Minibinder variants against the transposon-encoded protein TnpV

The target was TnpV, a transposon-encoded protein from Oscillospiraceae. Its sequence, which may represent a single domain, was: MSRYKSEQTAYNSLKKKYVPLWSLDTNTVTVTHFNSDTLAVESKTYSTDFIRYHLHFSDSHCSDRLRRLVNEGKIMKYLDDMELKVSEAITRQVELWKQNDSCYQKAVLSGDAEKLLGLENCFISMAREIIFECMVYI

The site was a mostly helical surface with both nonpolar and charged side chains. The starting design was a 67-residue minibinder: SDEEFERIYRDVLEVFRKDGPGQPRLLRLFKRKYERLKAFPPEIRLSQLKSLAGLFIQIVEEAARRQ

In silico complex, binder last:
């Protein structure tokens, strides 16, 4: 539903009970890992908006995938990889457009900073919308 | 020109017909972007349509190769 806990647990001597090795909270966008060797609890909250969008999409449409990733202890790597790959795809496409768009190149040559900012924001918006369909809402 | 603007649209639609029958969401998105671009000044809309077309074509053709 909104919280996923791994079936694997380990004893937490500080809490004097068994706790899940991995958990995911889709509302707070937080992955938690209990390291039973060191007794450390490691949490990562994703502040990147498309990770939240992906988790909400997955919870609604692909909840079995989230459950498997949490049970197998792969959820943090999965989200870290997605965060990197989606960010890189957007950045690469925006830079490609900046290098090749004739309106942008004219603004560079004329030194029109306001137009450069506006065009770059437009490129970011366009790249995000298209790339999310291919890589986030899946 | 207006003729080139429409020609690029048709070229992208042909790529979707040939390589992207499994991509109806992307096709709808492209059509929506095209319609919104009509309200922009002519030189800006043509430049942006060329940029969008390149990305959509790349995505559709790459997805087809993985089939």
């Amino acid at each position: 539903m909104s919280r996923y806990k791994s079936e694997q647990t380990a004893y937490n001597s500080l809490k004097k009970k068994y706790v899940p090795l991995w958990s995911l909270d889709t509302n707070t966008v937080t992955v938690t890992h209990f390291n039973s060797d060191t007794l450390a609890v490691e949490s990562k909250t994703y502040s990147t908006d498309f990770i939240r969008y992906h988790l909400h999409f997955s919870d609604s449409h692909c909840s079995d995938r989230l459950r498997r990733l949490v049970n197998e202890g792969k959820i943090m790597k999965y989200l870290d990889d997605m965060e990197l790959k989606v960010s890189e795809a957007i950045t690469r496409q925006v830079e490609l457009w900046k290098q090749n768009d004739s309106c942008y190149q004219k603004a560079v040559l004329s030194g029109d900073a306001e137009k450069l900012l506006g065009l770059e924001n437009c490129f970011i918006s366009m790249a995000r919308e298209i790339i999310f369909e291919c890589m986030v809402y899946i | 020109s207006d003729e080139e603007f429409e020609r690029i649209y048709r070229d992208v639609l042909e790529v979707f017909r040939k390589d992207g029958p499994g991509q109806p969401r992307l096709l709808r998105l492209f059509k929506r972007k095209y319609e919104r671009l009509k309200a922009f000044p002519p030189e800006i809309r043509l430049s942006q349509l060329k940029s969008l077309a390149g990305l959509f074509i790349q995505i559709v053709e790459e997805a087809a190769r993985r089939q």

Helix 2 of the binder lay against target Glu129, Ile130, Glu133 and Cys134, while helix 3 met target Gln93, Trp97, Asp101, Met126, Ile130 and Cys134. All structures and binding effects described here were predicted by a model, and none was measured.

The first design carried S51F in helix 3, where Ser51 had rested against target Trp97 and shared a backbone hydrogen bond with it. Relative to the starting design, S51F was predicted to disfavor complex formation. The variant could not be placed reliably on the target, so its contacts were unknown, but a phenyl ring may have been too large for such a close approach.

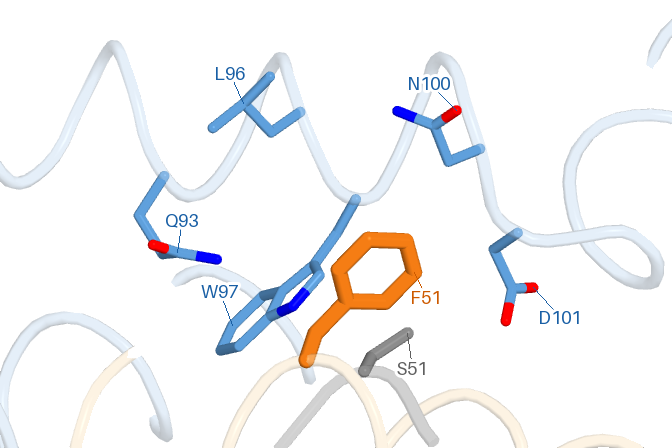
S51F near target Trp97 and Asp101, with the old side chain in gray, the new one in orange and target residues in blue. Dashes in these pictures mark polar contacts in a single prediction; the text counts only contacts that most of the models share.

L52I, also made on the starting design, changed a helix 3 leucine that touched target Met126. The substitution greatly enhanced predicted affinity, and this design became the running best. Ile52 kept the Met126 contact and also reached target Trp97 and Ile130, while binder Glu43 gained a contact with target Cys103. Moving the side-chain branch closer to the backbone probably gave a better fit to this nonpolar patch without adding bulk.

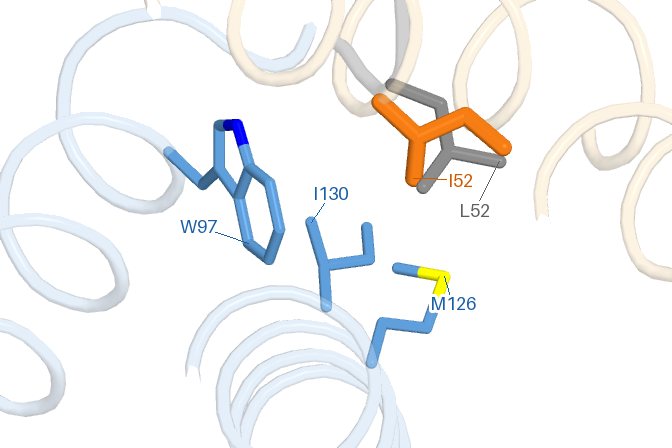
L52I with target Trp97, Met126 and Ile130.

R36A+R66K replaced Arg36 in helix 2, which formed a salt bridge with target Glu129, and Arg66 in helix 3, which had no stable target contact. With this pair, the modelled binder held the target more firmly, and both substitutions were carried forward. Neither new residue made a lasting contact with the target, so the contacts did not explain the gain, and neither substitution could be credited alone. The Arg36 salt bridge was apparently dispensable.

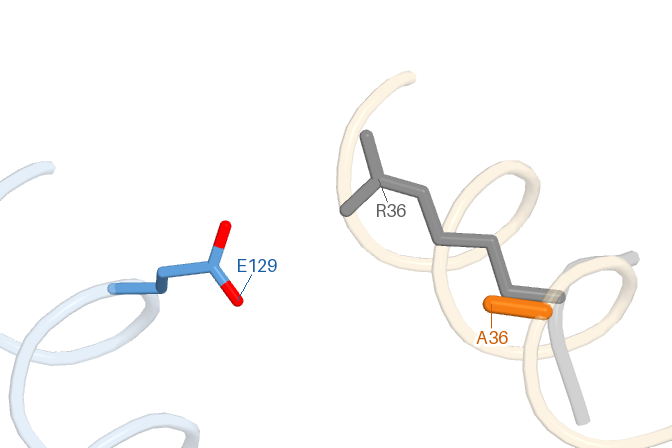
R36A with target Glu129.

L26K put a lysine in helix 2 where Leu26 had only grazed target Ile130 and Glu133. Computed binding was far worse than that of the running best. Lys26 lay against target Glu133 and Cys134, but its binder neighbor Arg25 lost hydrogen bonds to the backbone of target Glu133 and Tyr137. A charge at the edge of the nonpolar patch may have been costly to bury and may have displaced that neighbor.

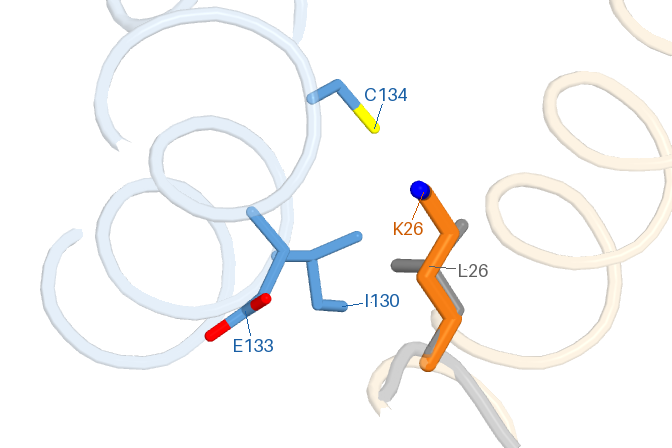
L26K with target Ile130, Glu133 and Cys134.

I44Q+F56R altered two helix 3 residues: Ile44, which brushed target Cys103 and Lys115, and Phe56, which sat against target Ile130. The binder was predicted to bind much less tightly, and no dependable arrangement of the complex emerged. Arginine was plausibly a poor partner for nonpolar Ile130, although its effect could not be separated from that of I44Q.

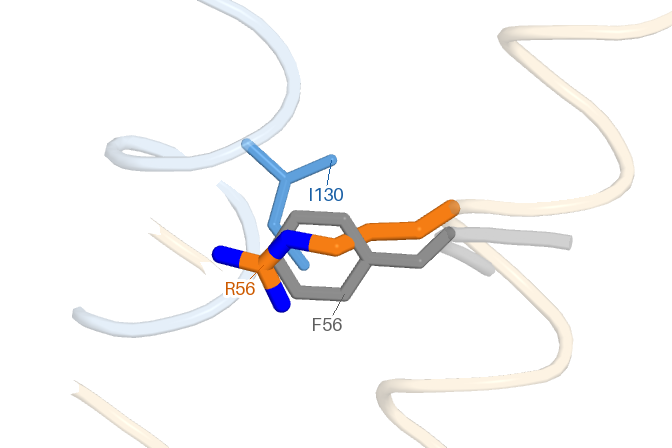
F56R with target Ile130.

L55G removed the helix 3 side chain that nestled against target Gln93, Trp97 and Ile130. Relative to the running best, it was predicted to strongly disfavor complex formation. The binder's position on the target became uncertain. Glycine probably left a gap in the nonpolar interface, and its flexibility may also have weakened the helix.

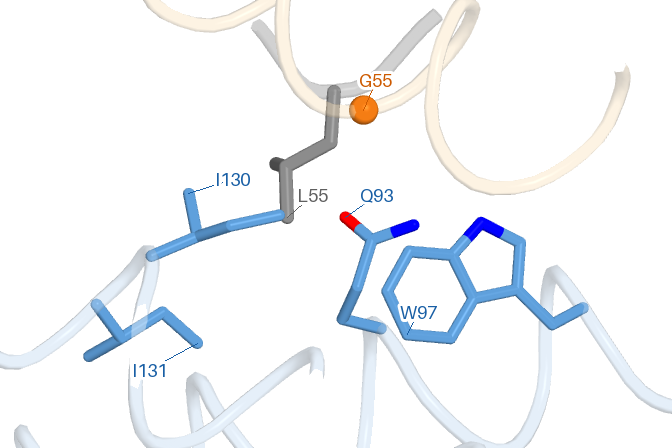
L55G with target Gln93, Trp97, Ile130 and Ile131.

L55H exchanged the same leucine, with its contacts to target Gln93, Trp97 and Ile130, for histidine. This sharply diminished predicted affinity. The model gave no trustworthy contacts for His55, but a flat, polar ring was probably a poor substitute for a branched hydrocarbon here.

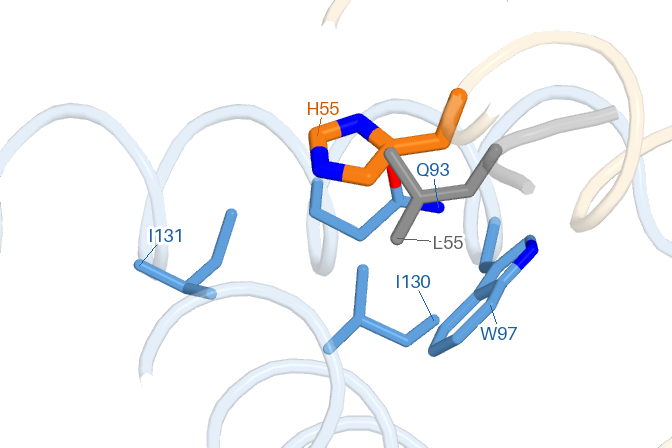
L55H with target Gln93, Trp97, Ile130 and Ile131.

L55W placed tryptophan where Leu55 met those same target residues. The modelled binder held the target far less firmly, again without a well-defined bound position. Together, the substitutions at position 55 suggested that the site needed both leucine's nonpolar character and something close to its size and shape.

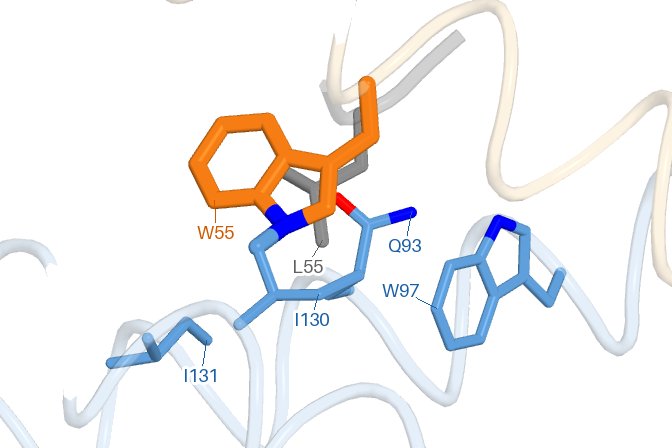
L55W with target Gln93, Trp97, Ile130 and Ile131.

Q48W replaced a helix 3 glutamine that leaned on target Met126. Predicted binding was on par with that of the running best, and the substitution was not kept. Trp48 spread across target Leu119, Cys122, Phe123 and Met126. Binder Ile44 gained contact with target Cys103 as binder Glu43 lost it, and binder Ser47 gained a hydrogen bond to the backbone of target Ser102. The broader contact brought no net benefit, perhaps because fitting the large ring carried its own cost.

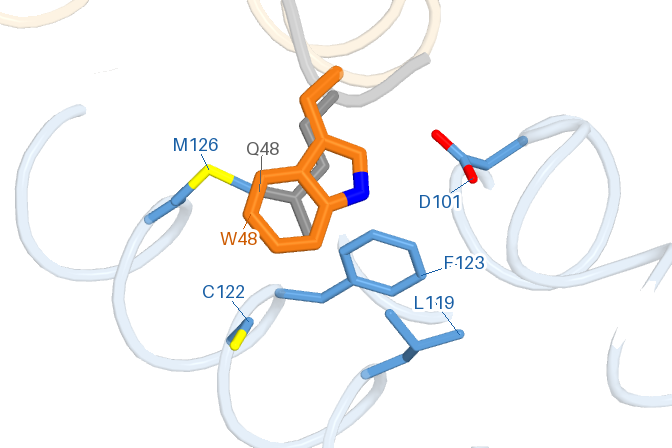
Q48W with target Leu119, Cys122, Phe123 and Met126.

I44K+F56L changed binder Ile44, in light contact with target Cys103 and Lys115, and binder Phe56, which covered target Ile130. This design was predicted to bind much less tightly. Lys44 skimmed target Cys103 and Leu119, Leu56 still touched Ile130, and binder Leu26 gained contact with target Cys134. However, binder Ile52 lost its contacts with target Trp97 and Ile130. That loosening at the center may explain the drop, though either substitution could have caused it.

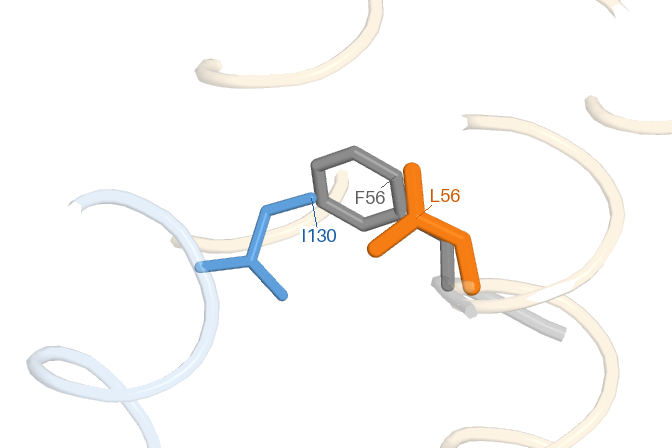
F56L with target Ile130.

Q48L put leucine in place of the binder glutamine that touched target Met126. Relative to the running best, it favored complex formation in the model and was carried forward alongside L52I+R36A+R66K. Leu48 settled against target Phe123, and binder Ser47 gained a hydrogen bond to the backbone of target Cys103. A medium-sized nonpolar side chain probably suited this hydrophobic surface better than either polar glutamine or bulky tryptophan.

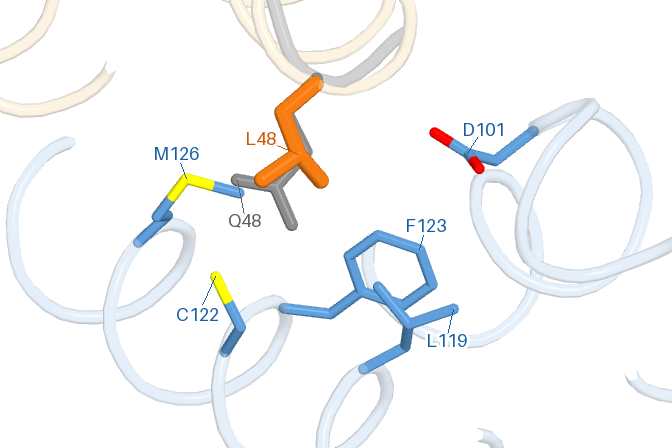
Q48L with target Leu119, Cys122, Phe123 and Met126.

L29R replaced a helix 2 leucine lying against target Glu129, Ile130 and Glu133. It greatly diminished predicted affinity, and the complex could not be modelled with confidence. Although the two glutamates might seem to invite a positive charge, leucine probably served to cover Ile130 and the hydrocarbon portions of those glutamates, a role less suited to arginine.

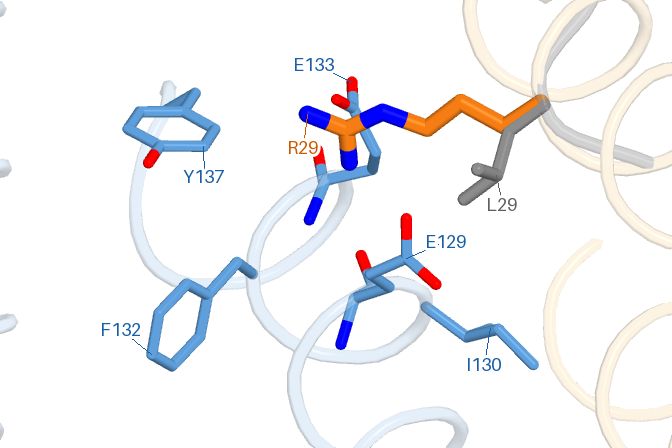
L29R, overlaid on the earlier design's pose, with target Glu129, Ile130 and Glu133.

F40H changed a binder loop residue that made only glancing contact with target Cys122. The modelled binder held the target about as firmly, and the running best was unchanged. His40 had no persistent target contact, which suggested that this loop position contributed little to the interface.

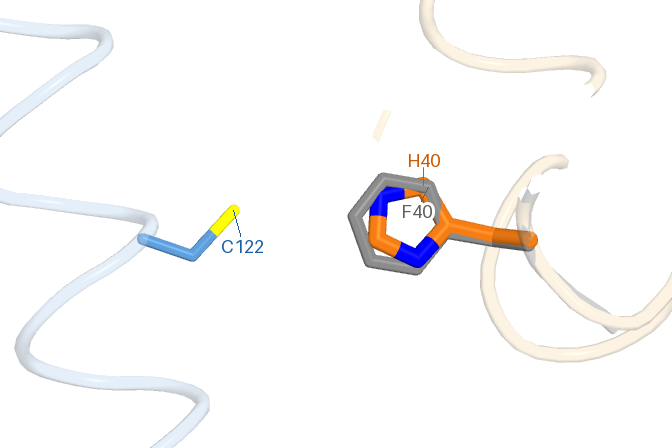
F40H with target Cys122.

E43K+L48Y altered binder Glu43, which touched target Cys103 and formed a salt bridge with target Lys106, and binder Leu48, which met target Phe123. Predicted binding was far worse than that of the running best, with no reliable placement of the binder. Lys43 may have repelled Lys106, and tyrosine may have fitted poorly at position 48, but the two effects were not separable.

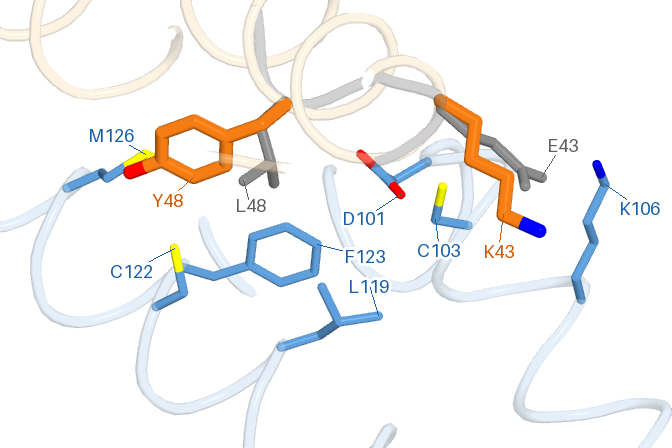
E43K+L48Y, overlaid on the earlier design's pose, with target Cys103, Lys106 and Phe123.

L48F+S51T replaced binder Leu48, next to target Phe123, and binder Ser51, which lay against target Trp97 and made hydrogen bonds with it and target Asp101. The binder was predicted to bind less tightly. Phe48 contacted target Leu119, Cys122, Phe123 and Met126, and Thr51 preserved the serine's interactions, but binder Glu43 lost contact with target Cys103. Extra bulk at either position may have shifted helix 3.

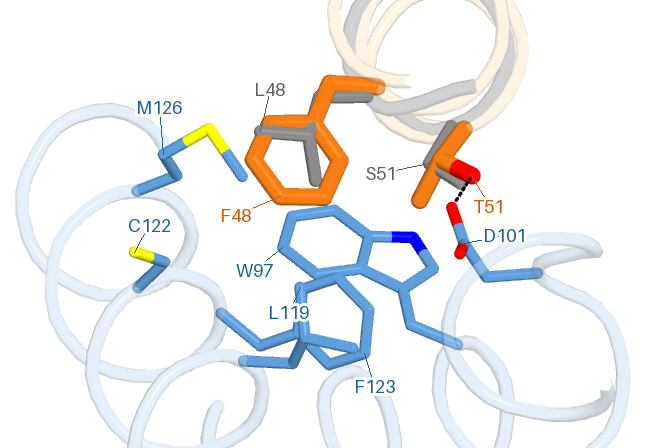
L48F+S51T with target Trp97, Asp101, Phe123 and Met126.

S47P+I59Y changed two residues of helix 3. Ser47 had touched target Cys103 and made hydrogen bonds to its backbone and to target Asp101 and Ser102, while Ile59 had rested on target Cys134. Relative to the running best, the pair was predicted to strongly disfavor complex formation, and the bound geometry was uncertain. Proline lacks serine's hydroxyl and can distort a helix, while tyrosine may have crowded Cys134, so either could have been responsible.

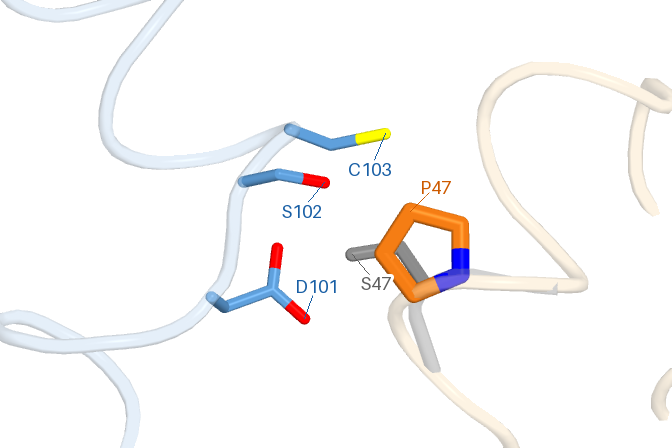
S47P with target Asp101, Ser102 and Cys103.

R25G removed a helix 2 arginine that formed a salt bridge with target Glu133. It left predicted affinity essentially intact and was not carried forward. Gly25 made only faint contact with Glu133. The salt bridge probably added little, as is common for charge pairs at the rim of an interface, where water competes for both partners.

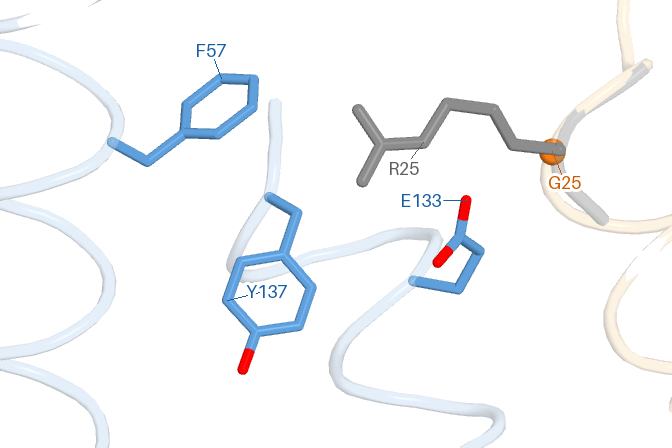
R25G with target Phe57, Glu133 and Tyr137.

L29F+E43D enlarged binder Leu29, which contacted target Glu129, Ile130 and Glu133, and shortened binder Glu43, which reached target Cys103 and Lys106. The modelled binder held the target far less firmly. Phe29 kept the same partners, but Asp43 made no salt bridge and scarcely reached Cys103. Binder Ser47 also lost its hydrogen bonds to target Ser102 and the Cys103 backbone. The shorter acid may have loosened this polar cluster, or the larger ring may have moved the binder.

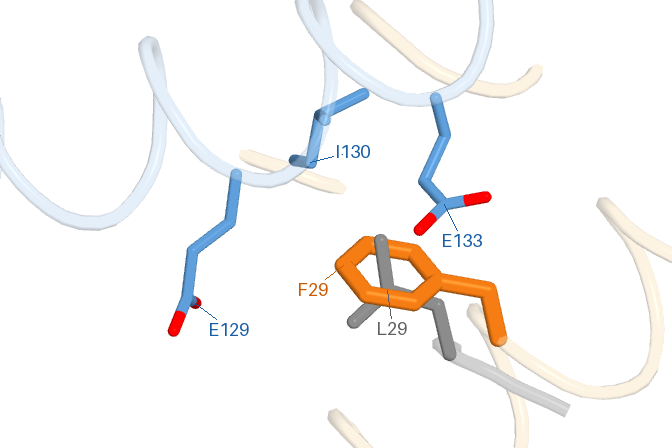
L29F with target Glu129, Ile130 and Glu133.

The best design overall carried R36A+Q48L+L52I+R66K and was predicted to bind far better than the starting design. Its sequence was: SDEEFERIYRDVLEVFRKDGPGQPRLLRLFKRKYEALKAFPPEIRLSLLKSIAGLFIQIVEEAARKQ

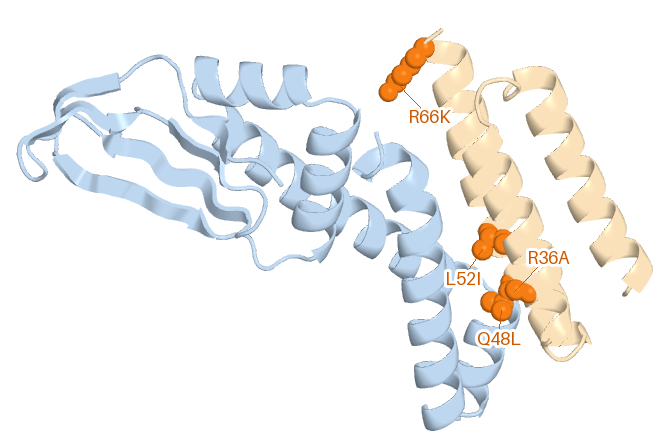
The final complex, with the target in pale blue, the binder in pale orange and side chains that differ from the start as orange spheres.

The predictions favored a closely fitted nonpolar face on binder helix 3. Ile52 and Leu55 formed its center against target Trp97 and Ile130, with Ile52 also meeting target Met126. Around them, binder Leu48 met target Phe123, binder Phe56 and Leu29 covered target Ile130, and binder Ile59 met target Cys134. The favored polar residues were small serines at binder positions 47 and 51, hydrogen bonding around target Asp101, and a glutamate at 43 long enough to reach target Lys106. Binder Lys33 paired with target Glu129 but was never varied, and positions 43, 47, 56 and 59 were changed only alongside another substitution, so their individual importance was less certain.

The predictions disfavored positive charges at binder positions 26 and 29, phenylalanine at 51, and glycine, histidine or tryptophan at 55. Designs with an aromatic ring at 48 brought no gain, even when the ring touched more of the target. Binder Phe40 and the salt bridges from Arg25 and Arg36 appeared expendable, so side-chain shape at the nonpolar center seemed to matter more than these peripheral contacts.